# Substitutions in a minibinder against a bacterial cupin

The target is a bacterial cupin.

Target sequence: MLHDDGQVPNNPTLPLVICRGVLDTGNSADPEAAFEELFHRNGWGHGWRNGIFDYHHFHSTAHEALGIARGHAEVQFGGPDGPVLSVGAGDVVAIPAGVGHCRVSGGTGLSVIGAYPRHQHWDLWQMGEGSLDLARENIASVPLPETDPVSGASGPVTELWSKATGKR

Starting binder sequence: MKKEEVLKKYKEIIKKLDLEILSFDEKSLKLKAVAKSDKYIYYEILPDLEKGYLPIIIHFLPKN

Predicted starting complex, target first:
Amino acid sequence: MLHDDGQVPNNPTLPLVICRGVLDTGNSADPEAAFEELFHRNGWGHGWRNGIFDYHHFHSTAHEALGIARGHAEVQFGGPDGPVLSVGAGDVVAIPAGVGHCRVSGGTGLSVIGAYPRHQHWDLWQMGEGSLDLARENIASVPLPETDPVSGASGPVTELWSKATGKR
Amino acid sequence: MKKEEVLKKYKEIIKKLDLEILSFDEKSLKLKAVAKSDKYIYYEILPDLEKGYLPIIIHFLPKN
Repeated sequence: MLHDDGQVPNNPTLPLVICRGVLDTGNSADPEAAFEELFHRNGWGHGWRNGIFDYHHFHSTAHEALGIARGHAEVQFGGPDGPVLSVGAGDVVAIPAGVGHCRVSGGTGLSVIGAYPRHQHWDLWQMGEGSLDLARENIASVPLPETDPVSGASGPVTELWSKATGKR
Repeated sequence: MKKEEVLKKYKEIIKKLDLEILSFDEKSLKLKAVAKSDKYIYYEILPDLEKGYLPIIIHFLPKN
């Protein structure tokens, strides 16, 4: 038996938010560009296009928004004992700093746009890598985003995260 | 998004995640639940029927 002392830290304050159906990708000729434009006009940048890694990972220095432009996947959030949820085209997933995520099935044709709040620069931690205490210190220092990745000035993510911290 | 679509999705989510329902508000359709397997994973689902969003909120509560 191997005891896995490596865990993902998750976020003790901010919840993971999965917003289904943010964009109607079925009628879009370029859903990747649509998500890039959505995030850009809402002030979320430093973006990329990729899939979702098939190992447990997290970012300790930035919050993350994923826009699912094409395809479907089953993603495990919060580490190896966390829930597995489906994500699919049109969805936005707002992942607080520290929350683990891992694609556990699917992913054929999966196309994901990632983006980060203004002034936040992501790192990459794999489960079992580095010091959890350092990761938790980083996570505690990540400010709330100034804008919502879905709606801009205010929206479902910023309202929920402000409520969770007691800030307005 | 229509009420019937929301309720169909709730049945699927409750079954898939094996949730214990804490509360359900019939007017707003807001749902609060916990995982039966781990009471420190807390769920809220807060539909926005006008905008068509179905936010699923997952709190990874700290253990003491």

Every structure and every effect on binding described here is a computed estimate, and none has been measured.

## Step 1: I56Y+I58M+F60Q

Were the binder to take on I56Y+I58M+F60Q, the predicted result would be a large loss of binding. In the starting design, Ile56 and Ile58 of strand 4 make backbone hydrogen bonds with target Ile18 and Leu16, respectively, while Phe60 nestles among target Asn10, Leu16, Phe77, Gly78, Pro83 and Val99. The variant cannot be placed reliably. Glutamine probably suits that largely nonpolar pocket poorly, though any of the substitutions could contribute.

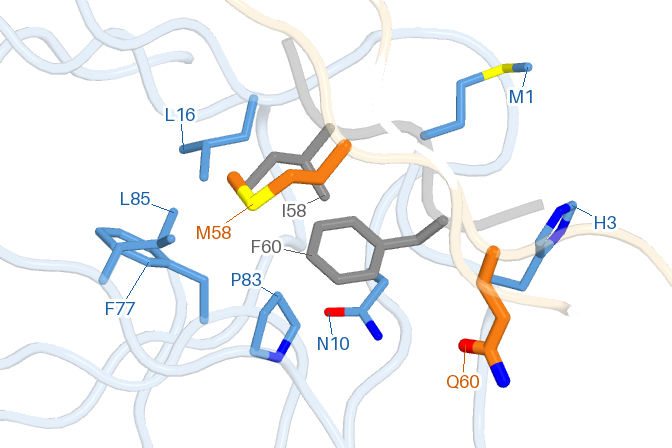
F60Q and I58M near target Leu16, Phe77 and Leu85, with old side chains gray, new ones orange and target residues blue. Only one of the repeated predictions is pictured each time, with dashes for its possible hydrogen bonds; the text follows the consensus of the predictions, so the two can differ.

## Step 2: F60Y

In the model, F60Y renders the binder far less sticky toward the target. Adding just a hydroxyl to the ring leaves no trustworthy binding mode. Presumably the pocket lacks either room or a hydrogen-bond partner for it.

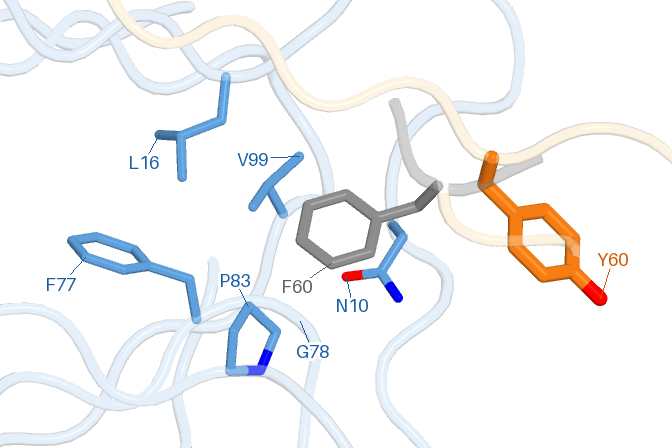
F60Y overlaid on the earlier pose, among target Leu16, Phe77 and Val99.

## Step 3: I41W+L54E+H59V

The I41W+L54E+H59V variant is predicted to bind less avidly than the working design, which is still the starting sequence. The binder docks differently. On strand 3, Ile41 rests against target Pro83, whereas Trp41 lies by Val150 and Pro156. On strand 4, residue 54 moves from the fringe of target residues 18–20 to His3, and residue 59 leaves target Pro15. The new contacts apparently do not repay the old.

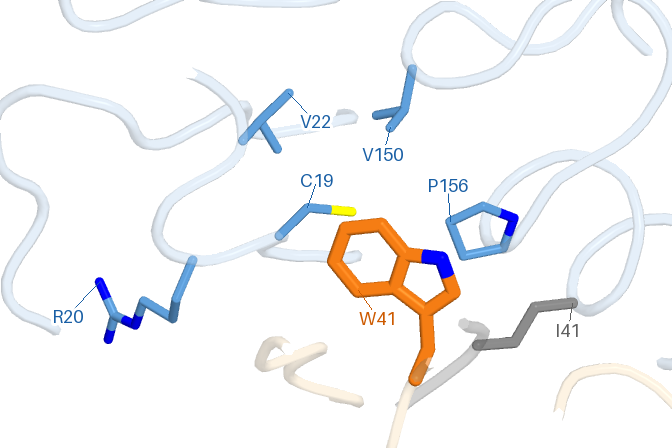
I41W near target Val150 and Pro156, with the old binder overlaid on the new pose.

## Step 4: Y53I+L54E+H59I

Due to Y53I+L54E+H59I, the modelled interaction is badly undermined. Binder Tyr53 normally lies against target Val150 and Pro156, and binder His59 against Pro15, but the variant finds no convincing placement. Flat rings pack well on prolines, so losing them may matter, as may the new charge at 54.

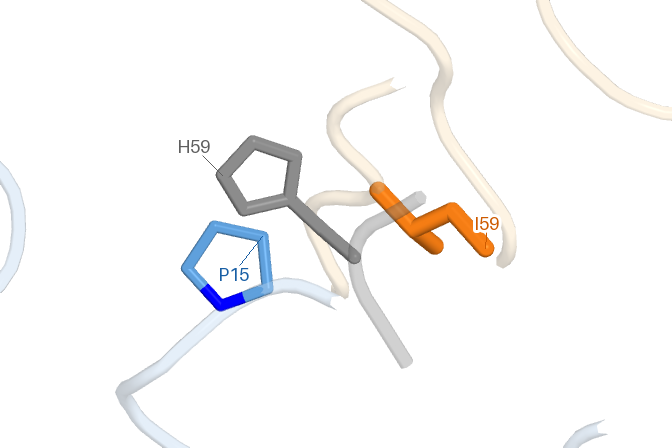
H59I overlaid on the earlier pose, beside target Pro15.

## Step 5: Y43N+L46I+F60V

With Y43N+L46I+F60V, the expected result is a loss of binding. On the working design's strand 3, Tyr43 covers target Pro83 and Leu46 grazes target Leu160. The variant's position is uncertain, but swapping the rings at 43 and 60 for smaller side chains plausibly leaves nonpolar target surface uncovered.

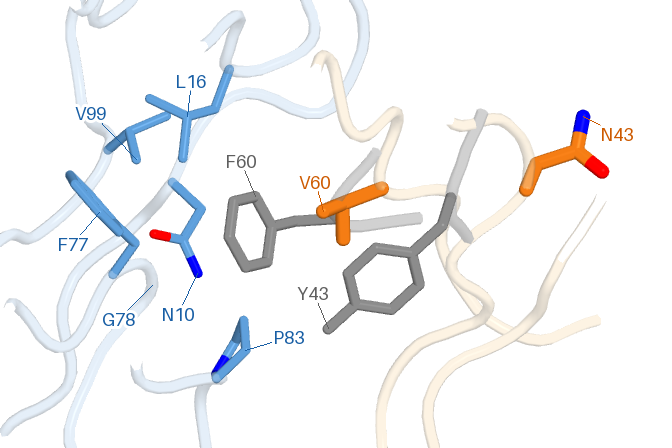
F60V and Y43N overlaid on the earlier pose, near target Phe77 and Pro83.

## Step 6: I56F

I56F makes the binder much less sticky in the prediction. Binder Ile56 pairs with target Ile18 through its backbone, which phenylalanine could also do, yet no dependable complex emerges. A compact, β-branched side chain may support this strand pairing better.

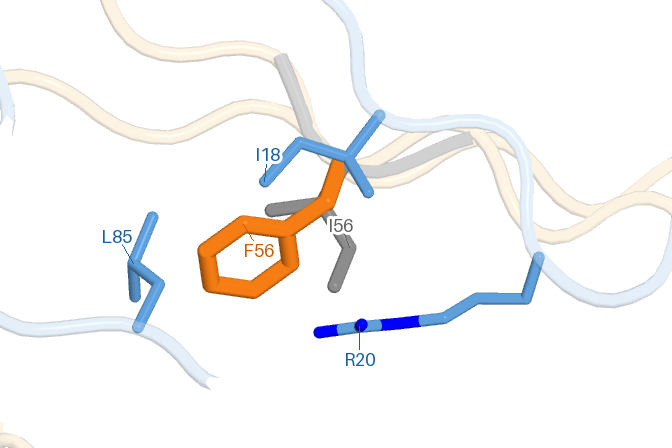
I56F beside target Ile18, Arg20 and Leu85.

## Step 7: K16E+S23D+H59F

The K16E+S23D+H59F variant is expected to bind less avidly than the working design. Lys16, on binder helix 1, forms a salt bridge with target Glu74 and a hydrogen bond with Ser86, whereas Glu16 brings a like charge up to Glu74. Binder residue 23 has no lasting contact either way, and Phe59 keeps the packing on target Pro15. Repulsion is a plausible cause, but it is not isolated.

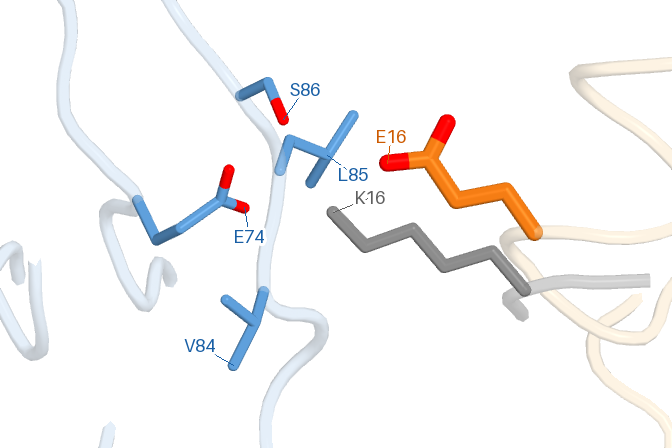
K16E near target Glu74 and Ser86.

## Step 8: K9Q

Due to K9Q, the computed interaction is greatly reinforced. Lys9 on helix 1 has no stable partner, while Gln9 hydrogen-bonds to target Arg20. That arginine also gains a backbone hydrogen bond with binder Leu54 and packing from Ile56. Removing a nearby positive charge probably lets Arg20 settle in, extending the strand pairing. This becomes the working design.

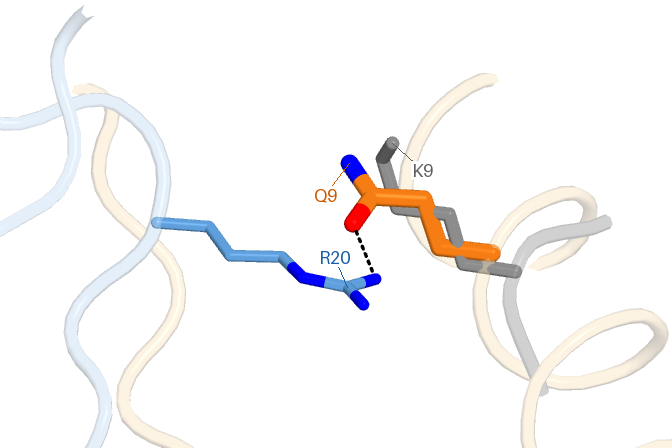
K9Q beside target Arg20.

## Step 9: H59R

Were the binder to take on H59R, predicted binding would fall. Both side chains lie against target Pro15, and binder Ile41 even picks up packing on target Pro83, so the contacts do not explain the loss.

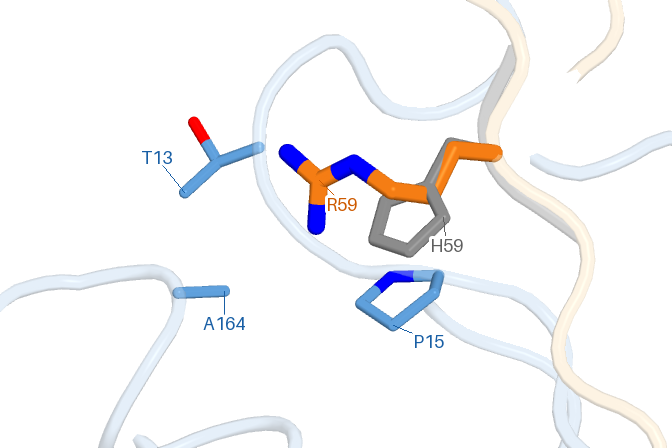
H59R near target Thr13, Pro15 and Ala164.

## Step 10: F60Y

Tried with Gln9 in place, F60Y leaves the modelled binder far less sticky. Phe60 sits in the pocket by target Leu16 and Phe77, whereas the tyrosine variant again has no reliable placement. The added contacts at target Arg20 evidently cannot offset the hydroxyl.

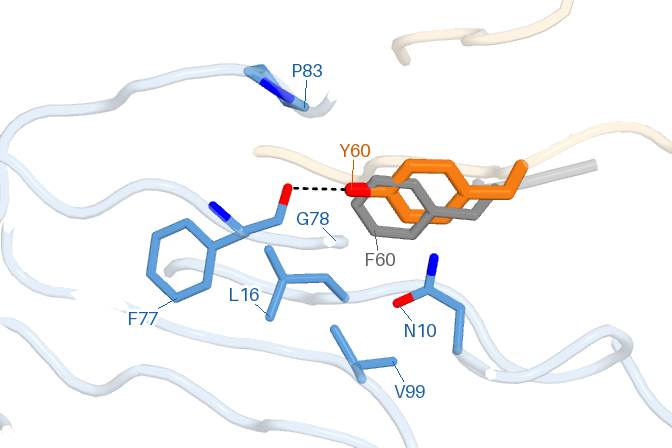
F60Y among target Asn10, Leu16 and Phe77.

## Step 11: K16E+L17A+P55I

The K16E+L17A+P55I variant is predicted to bind more avidly than the working design. Binder residue 16 trades its salt bridge with target Glu74 for one with Arg20 and hydrogen-bonds to the backbone and side chain of Ser86, although Glu74 stays close. Binder Gln9 lets go of Arg20, and Ala17 only brushes target Leu85, where leucine packed. Ile55 keeps proline's contact with target Cys19, binder Tyr53 spreads onto Cys19 and Gly21, and binder Ile41 gains Pro83.

K16E was also part of the loss in step 7, so its value may depend on its neighbours, or the other substitutions may supply the gain. All three are carried forward.

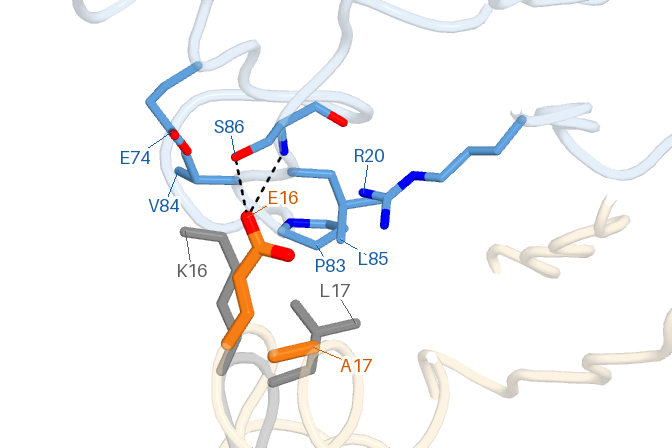
K16E and L17A near target Arg20, Glu74, Leu85 and Ser86.

## Step 12: Y43F

Y43F severely undermines the predicted interaction. Binder Tyr43 now only skims target Pro83 and Leu85, yet without its hydroxyl the binder docks differently and Phe43 finds no consistent partner. Such light contacts do not account for so large a loss.

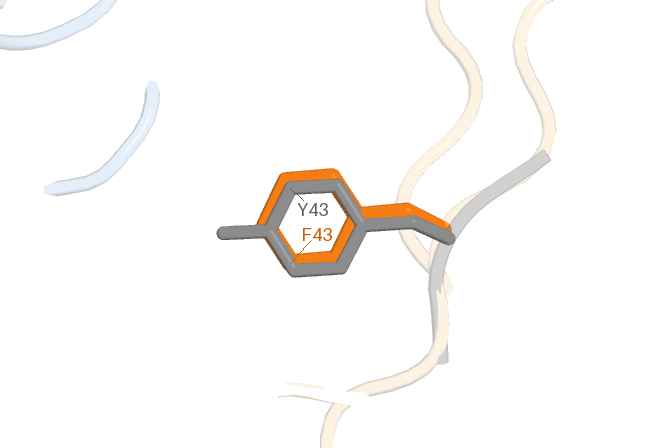
Y43F, with the old binder overlaid on the new pose.

## Step 13: Y53W+I56L+F60M

Adopting Y53W+I56L+F60M would bring a large loss of computed binding. Binder Met60 reaches only Pro83 of the target pocket, and Trp53 gives up target Cys19 and Gly21. Leu56 keeps isoleucine's contacts, while Glu16 loses its bond to the backbone of target Ser86. Despite some new packing elsewhere, the underfilled pocket is a likely contributor.

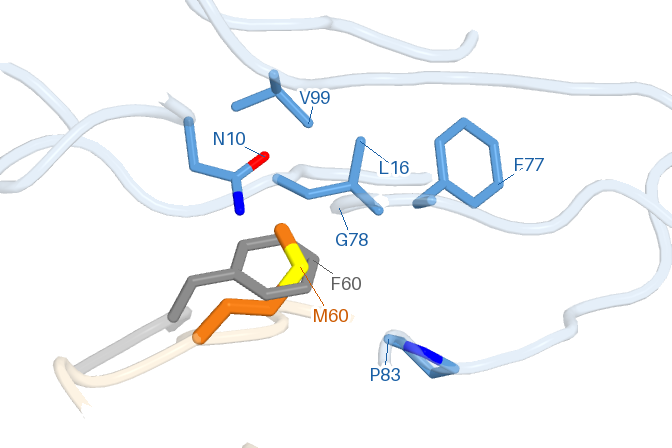
F60M among target Leu16, Phe77 and Pro83.

## Step 14: L54P

L54P is predicted to render the binder far less sticky. The backbone of Leu54 hydrogen-bonds with that of target Arg20. Proline has no amide hydrogen and fits poorly in a paired strand, which probably explains why no credible complex forms.

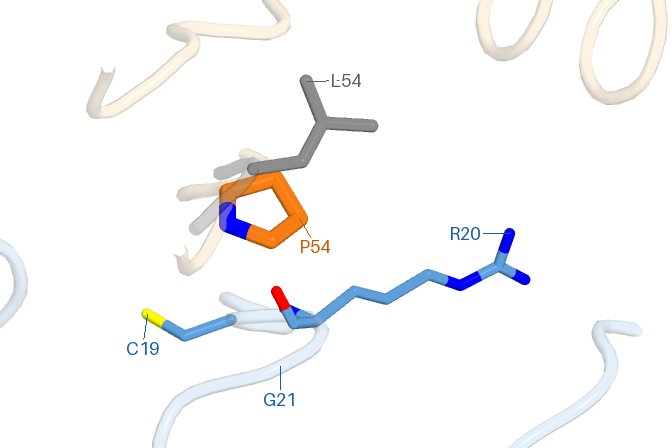
L54P overlaid on the earlier pose, beside target Cys19, Arg20 and Gly21.

## Step 15: F60H

The F60H variant is expected to bind far less avidly than the working design. The binder shifts, and His60 abandons the pocket to pair with the backbone of target Arg20 and lean on Gly21. A smaller, more polar ring seems a poor stand-in for phenylalanine.

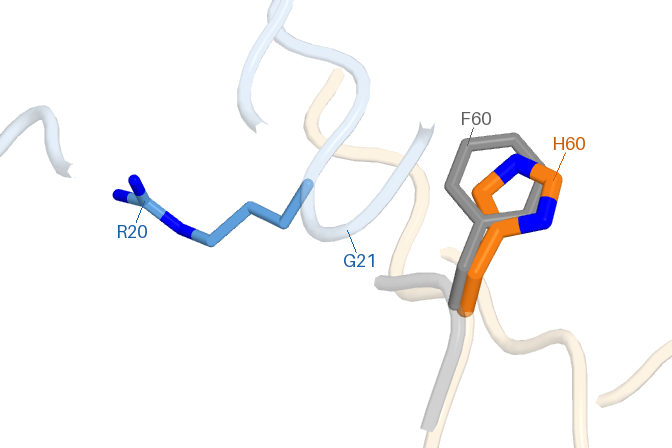
F60H near target Arg20 and Gly21, with the old binder overlaid on the new pose.

## Step 16: L54Y+I55M+I58N

Due to L54Y+I55M+I58N, the modelled interaction is sharply weakened. In the working design, residues 54 and 58 pair with target Arg20 and Leu16, and Ile55 touches target Cys19. The variant has no well-defined pose. Asparagine is polar and a poor strand former, making it a suspect opposite Leu16, though it is not tested alone.

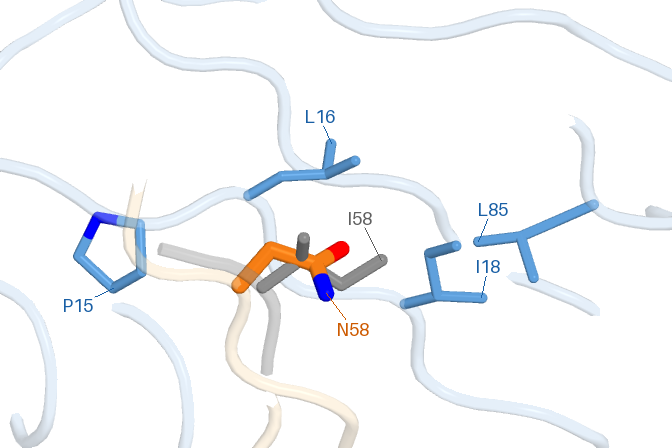
I58N overlaid on the earlier pose, near target Leu16, Ile18 and Leu85.

## Step 17: I56F+I57Y+P62F

Were the binder to take on I56F+I57Y+P62F, predicted binding would drop steeply. Each new ring actually adds contact: Phe56 with target Ile18, Tyr57 with target Val17 and, by a hydrogen bond, the Pro156 backbone, and loop residue Phe62 with target Pro12. However, binder Glu16 loses its hydrogen bonds to target Ser86. The extra bulk may fit locally at the expense of the helix's seating.

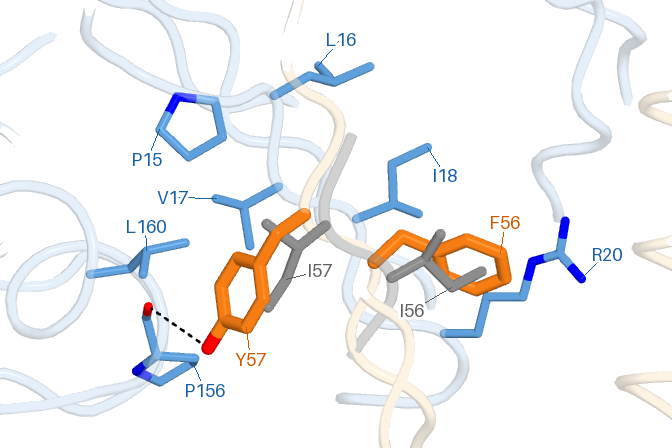
I57Y and I56F near target Val17, Ile18, Arg20 and Pro156.

## Step 18: S28T+Y40N+Y43F

In the model, S28T+Y40N+Y43F renders the binder stickier. Phe43 now packs against target Pro83 and Leu85, which tyrosine only skimmed. Binder Ile13, Ala17 and Ile56 gain packing on target Arg20, Leu85 and Ile18, respectively, while Ile55 loses target Cys19 and Phe60 loses Pro83.

Binder loop residues 28 and 40 make no persistent target contact before or after. Since Y43F alone does badly in step 12, one or both loop substitutions presumably help indirectly. All three are kept.

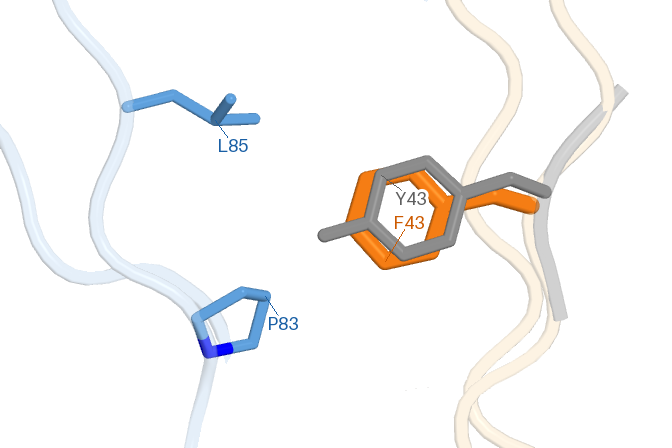
Y43F beside target Pro83 and Leu85.

## The resulting design

The best design is that of step 18, carrying K9Q+K16E+L17A+S28T+Y40N+Y43F+P55I. Its interface is confidently modelled, and it is predicted to bind far better than the start.

Final sequence: MKKEEVLKQYKEIIKEADLEILSFDEKTLKLKAVAKSDKNIYFEILPDLEKGYLIIIIHFLPKN

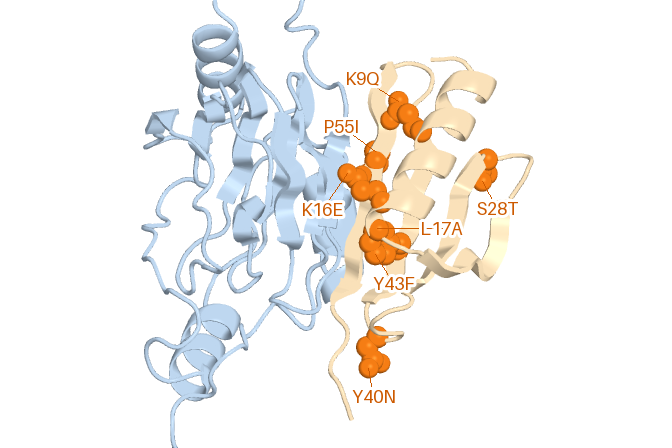
The final complex, with the target pale blue, the binder pale orange and side chains that differ from the start as orange spheres.

## What this target wants from a binder

The predictions favor a binder strand whose backbone at 54, 56 and 58 pairs with target Arg20, Ile18 and Leu16. Isoleucines at 56–58 suit it, whereas proline at 54 and phenylalanine at 56 each cost heavily. Binder position 60 is best left as phenylalanine, in the pocket by target Leu16, Phe77 and Val99, where even tyrosine and histidine fare badly. Binder Tyr53 against target Val150 and Pro156, and His59 against target Pro15, are also worth keeping, although Tyr53 is never changed alone.

On helix 1, the predictions favor accommodating target Arg20, with neutral glutamine rather than lysine at 9. Glutamate at 16 can then reach Arg20 and Ser86, at least alongside binder Ala17 and Ile55, but it risks repulsion from target Glu74. On strand 3, nonpolar Ile41 and Phe43 cover the target's Pro83 and Leu85 patch, with Phe43 favored only together with the loop substitutions. Avoid disrupting the paired strand, crowding it with extra aromatic rings, or putting polar groups in the phenylalanine pocket.